Fitting a minibinder to a Glycomyces DUF222 protein

The surface this binder covers is a mostly helical patch on a DUF222 domain-containing protein from Glycomyces. It brings together the start of the target chain, a helix further along and the C-terminal end, with charged side chains scattered among nonpolar ones.

Target sequence: MKPEELHRRHLAALITGDAAETERVRRWFKPLDHATAAMYLRAAVAASLEYRFGPGAGLGAGPIDYDELAAFTAEIRRSSDTAEPPPDHLAIESVVRALYGEPHLLEPLAEHQRAATHHVLLRKQIEARPWLGANPGHLIDRAKTTMTAWVLG

Starting binder, 81 residues: MSRRTKEEAFEMVLAALEELADEKGIDMSDLTADDIEAYAAEKAEKNPYLAVLLEMVIDYIDKDSSKISIDEIKDLIFHYN

All structures and binding changes here come from computation, and none is measured in a lab.

At the start, binder helix 2 lies against target Pro31 and Leu32, and its Glu37 forms a salt bridge with target Lys30. Binder helix 3 covers target Thr36, Met39 and Trp150 through Leu152. Substitutions are always in the binder, and each mutant is built from and compared with the best design so far.

Q: Is the R4F, L53Y mutant expected to keep, gain or lose binding?

A: It is likely to lose a great deal. Binder Leu53 rests on target Val151 and Leu152, while binder Arg4 only grazes the target's C-terminus. The mutant has no reliable bound arrangement. Tyrosine may crowd the leucine's site, but either substitution could be responsible.

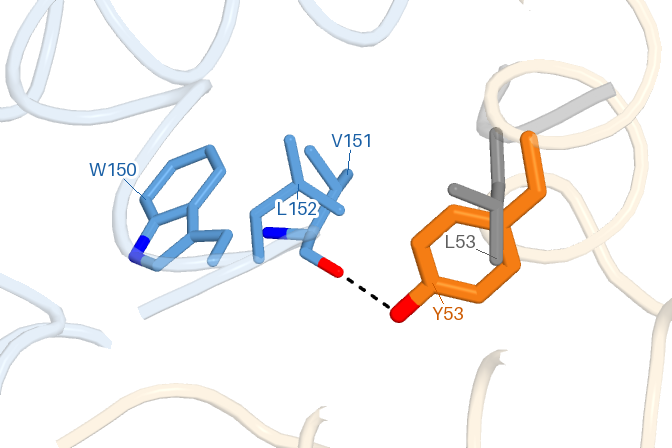
L53Y is shown with the old side chain gray, the new one orange, and target Trp150, Val151 and Leu152 blue. The close-ups each come from a single predicted structure, whose polar contacts are dashed; only those that persist from model to model count as bonds in the text.

Q: How is binding affected by L53D with I77R?

A: Very negatively, by prediction. Binder Leu53 and, more faintly, Ile77 in helix 4 touch target Leu152. With both charged, the binder cannot be placed with confidence, plausibly because this nonpolar surface offers nothing to offset burying a charge.

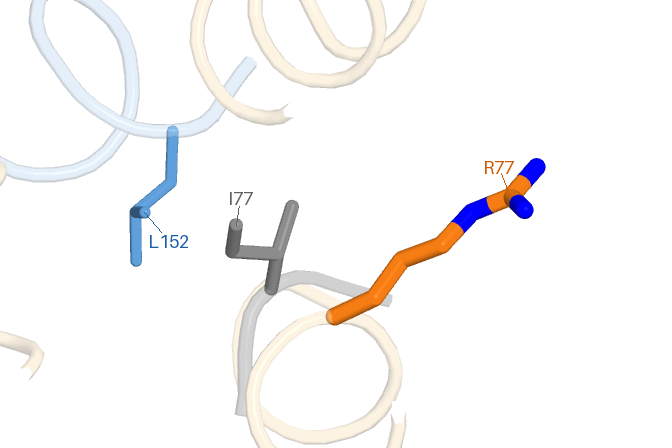
I77R is laid onto the earlier design's pose beside target Leu152.

Q: Do K6R and D64E make this binder stickier?

A: Yes, it is predicted to be much stickier, and both are carried forward. In helix 1, binder Lys6 hardly reaches the target, whereas Arg6 lies against target Leu152 and makes a backbone-to-backbone hydrogen bond with it. Binder position 64 has no lasting contact before or after. That points toward Arg6, though neither substitution is tested alone.

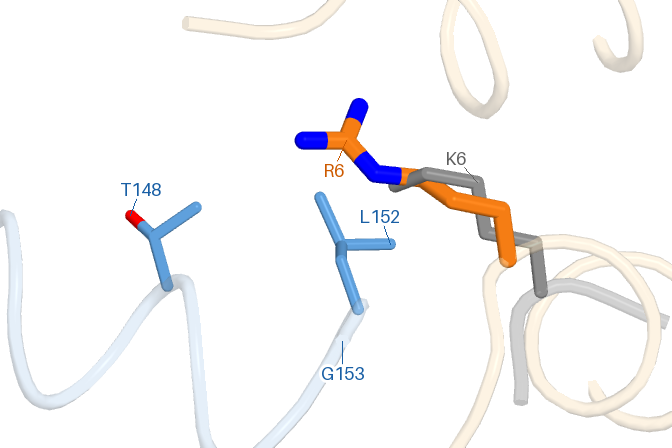
K6R is shown near target Thr148, Leu152 and Gly153.

Q: Is P48L affinity-enhancing, affinity-reducing or neutral?

A: It is computed to be affinity-enhancing, and it is kept. Binder Pro48, at the start of helix 3, touches target Met39, and leucine reaches target Ala35 as well. The longer nonpolar side chain probably covers this patch more fully.

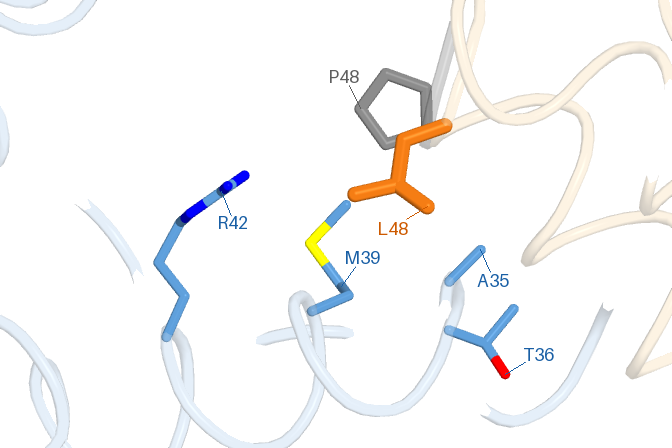
P48L is shown with target Ala35, Thr36, Met39 and Arg42.

Q: After E37R and M56F, does the binder attach better than before?

A: No, it is predicted to attach far less well. Binder Arg37 replaces the salt bridge to target Lys30 with a meeting of positive charges. In helix 3, binder Met56 touches target Val151, and Phe56 adds target Leu152. Repulsion looks the likelier cause of the loss, although the pair cannot prove it.

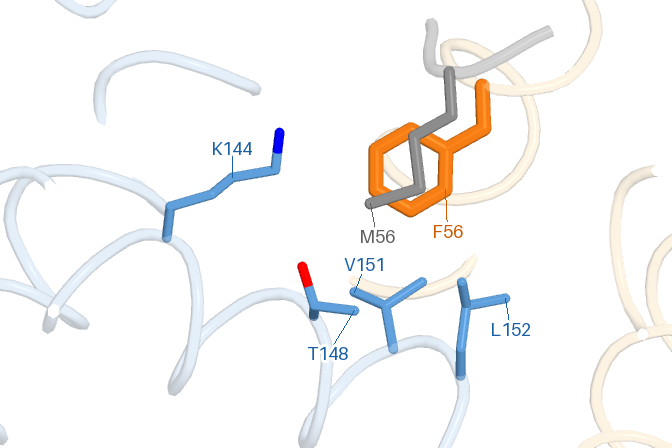
M56F is shown with target Lys144, Thr148, Val151 and Leu152.

Q: Does binding drop with F78L?

A: No, modelled binding holds about steady, and the substitution is not kept. Neither side chain at this position in binder helix 4 stays in contact with the target, which may explain the indifference.

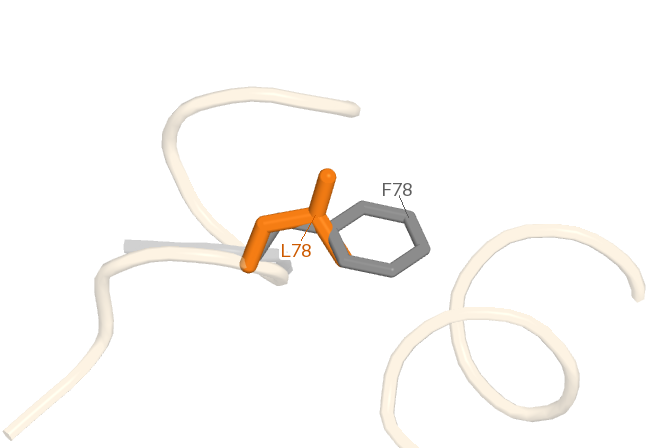
F78L is shown with no target residue near enough to draw.

Q: Should the R3E, L48F mutant keep, gain or lose binding?

A: It is expected to lose heavily. Binder Arg3, in a loop, skims target Leu59, Ala149 and Gly153, while binder Leu48 sits on target Ala35 and Met39. No trustworthy complex emerges, so the contacts cannot distinguish the charge reversal from the added bulk.

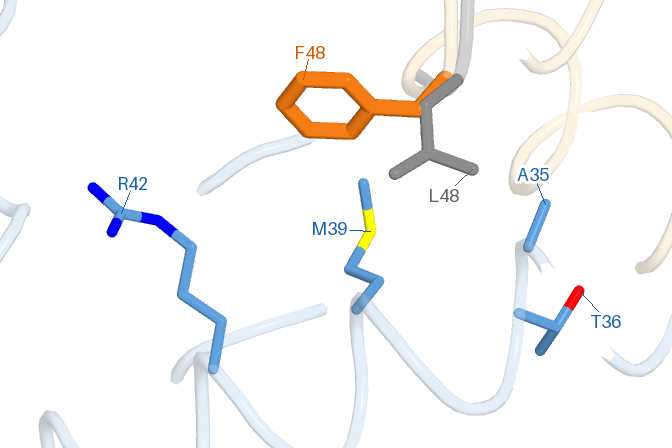
L48F is shown with target Ala35, Thr36, Met39 and Arg42.

Q: How does A9Q affect binding?

A: Predicted binding suffers greatly. Binder Ala9, in helix 1, lies just within reach of target Val151 and Leu152, and glutamine leaves the binder without a convincing placement. A larger, polar side chain probably fits poorly in this space.

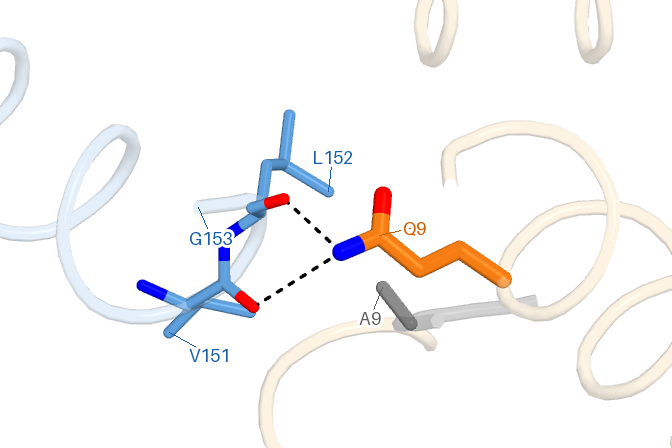
A9Q is shown beside target Val151, Leu152 and Gly153.

Q: Do E37T and A51K make the binder stickier?

A: No, it is computed to be far less sticky. Binder Thr37 cannot form the salt bridge to target Lys30, and binder Lys51 puts a long, charged chain where alanine brushes target Leu32 and Thr36. Either could matter, and the mutant's placement is too uncertain to tell.

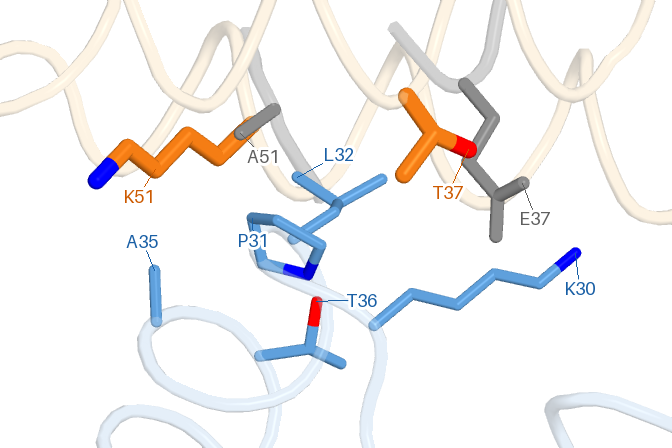
E37T and A51K are shown with target Lys30, Pro31, Leu32, Ala35 and Thr36.

Q: Does E37M with L53F enhance affinity, reduce it or leave it alone?

A: It sharply reduces predicted affinity. Methionine removes the charge facing target Lys30, and phenylalanine introduces a ring where leucine meets target Val151 and Leu152. With no dependable complex, their effects remain unresolved.

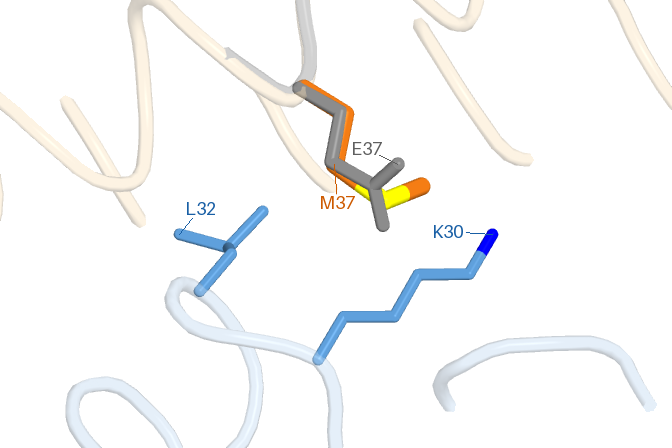
E37M is laid onto the earlier design's pose beside target Lys30 and Leu32.

Q: Could you say whether the binder attaches better after Y49V and M56F?

A: Yes, it is predicted to attach better, and both join the best design so far. In helix 3, binder Tyr49 touches target Met39, Trp150 and Val151, while Val49 keeps only the last. Binder Phe56 spans target Val151 and Leu152, where methionine reaches only the first, and binder Ile77 also settles against target Leu152. Closer packing there may explain the gain, but the credit cannot be divided.

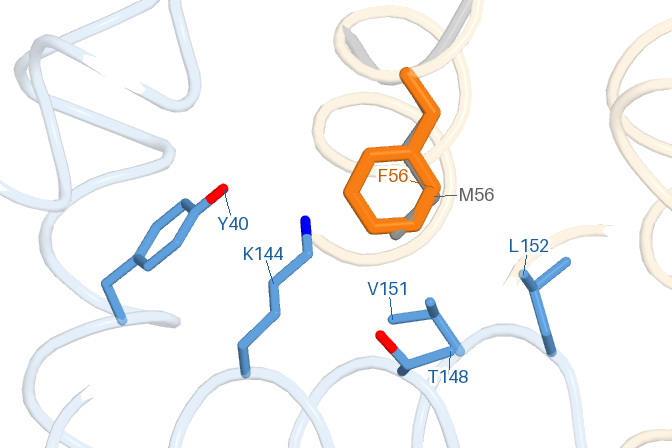
M56F is shown with target Tyr40, Lys144, Thr148, Val151 and Leu152.

Q: Does binding fall with K63E?

A: No, computed binding stays about level, and the substitution is left behind. Binder Lys63, late in helix 3, scarcely meets target Lys2, while glutamate rests against it. The charges are complementary, but no salt bridge appears.

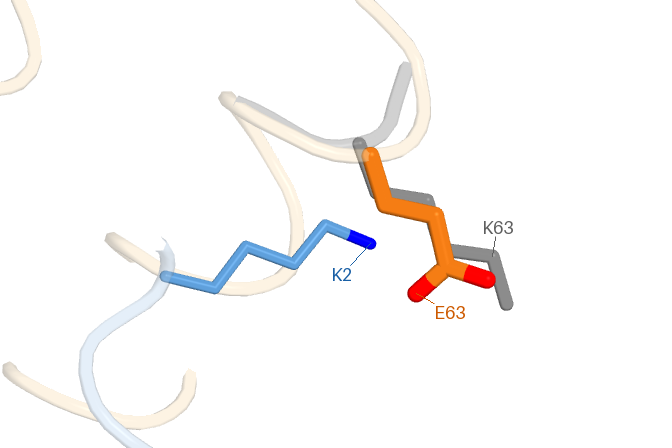
K63E is shown beside target Lys2.

Q: Would you expect A9S with N47D to keep, gain or lose binding?

A: A large loss is expected. Binder Ala9 now sits against target Leu152. Serine keeps that contact and hydrogen-bonds to the leucine's backbone, while binder Arg6 loses its backbone-to-backbone bond there and gains a bond to target Gly153. This rearrangement may be costly, though binder loop position 47, without steady contact in either form, could also contribute.

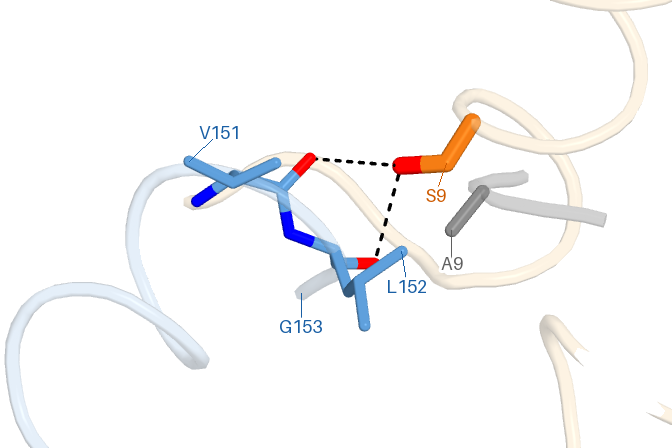
A9S is shown with target Val151, Leu152 and Gly153.

Q: How is binding affected by L53F with Y80W?

A: The predicted effect is strongly negative. Binder Tyr80, in the closing loop, hydrogen-bonds to target Lys144 and lies on target Thr148 and Leu152. Tryptophan lacks its hydroxyl, and both substitutions add bulk near target Leu152. Crowding is plausible, but there is no credible bound structure to confirm it.

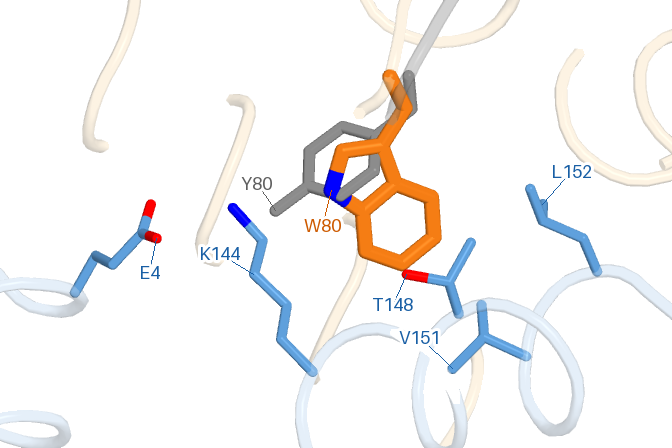
Y80W is shown with target Glu4, Lys144, Thr148, Val151 and Leu152.

Q: Is the binder stickier with L48H and V52T?

A: No, it is modelled as much less sticky. Binder His48 keeps leucine's partners and adds target Glu111. Binder Val52 touches target Thr36, Met39 and Val151, while threonine trades the first two for target Met147. Both substitutions bring polarity to a largely nonpolar patch, which may be the cost.

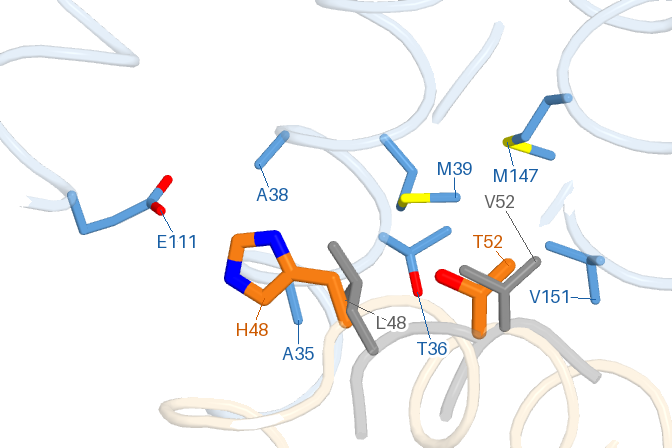
V52T and L48H are shown with target residues including Ala35, Thr36, Met39, Glu111, Met147 and Val151.

Q: How would you classify A9S with E37R: affinity-enhancing, affinity-reducing or neutral?

A: It is predicted to be strongly affinity-reducing. Binder Ser9 again bonds to the backbone of target Leu152 as binder Arg6 loses its backbone pairing there. Binder Arg37 gives up the salt bridge to target Lys30 and the contact with target Leu32. Both substitutions appear in earlier losses, but neither is isolated.

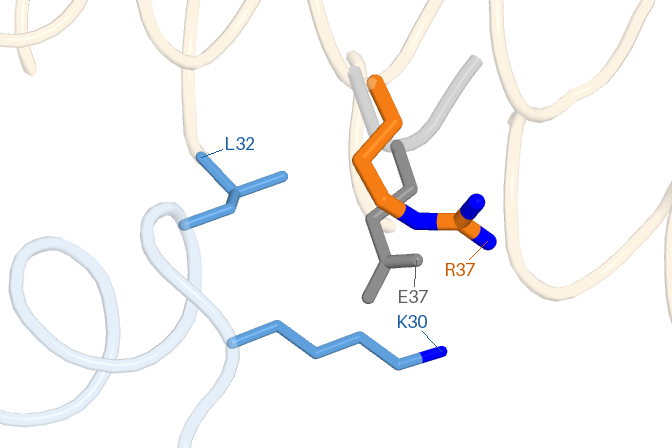
E37R is shown with target Lys30 and Leu32.

The best design overall carries K6R, P48L, Y49V, M56F and D64E. It is predicted to bind far better than the start, with a confidently modelled interface.

Final binder: MSRRTREEAFEMVLAALEELADEKGIDMSDLTADDIEAYAAEKAEKNLVLAVLLEFVIDYIDKESSKISIDEIKDLIFHYN

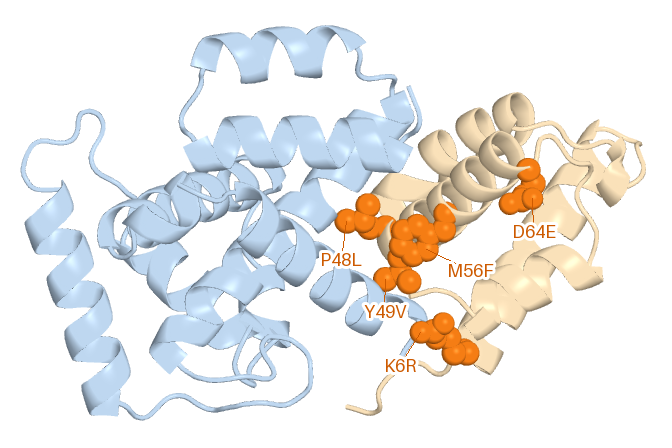
The whole final complex shows the target pale blue, the binder pale orange and the side chains that differ from the start as orange spheres.

The predictions favor a binder that surrounds target Val151 and Leu152 with nonpolar side chains, here Ala9, Val49, Leu53, Phe56 and Ile77. Binder Arg4 and Arg6 hydrogen-bond to the backbone of those two target residues, and binder Tyr80 to target Lys144. Aliphatic side chains at binder positions 48 and 52 suit the patch around target Met39. At the edges, the favored design has an acidic residue 37 facing target Lys30, small Ala40 and Ala41 against target Leu32, and Glu55 and Asp59 hydrogen-bonding to the target's first helix.

The predictions disfavor glutamine at binder position 9. On the weaker evidence of paired substitutions, they also argue against serine there, loss of the acid at 37, rings or charge at 53, rings at 48, polarity at 52 and tryptophan at 80.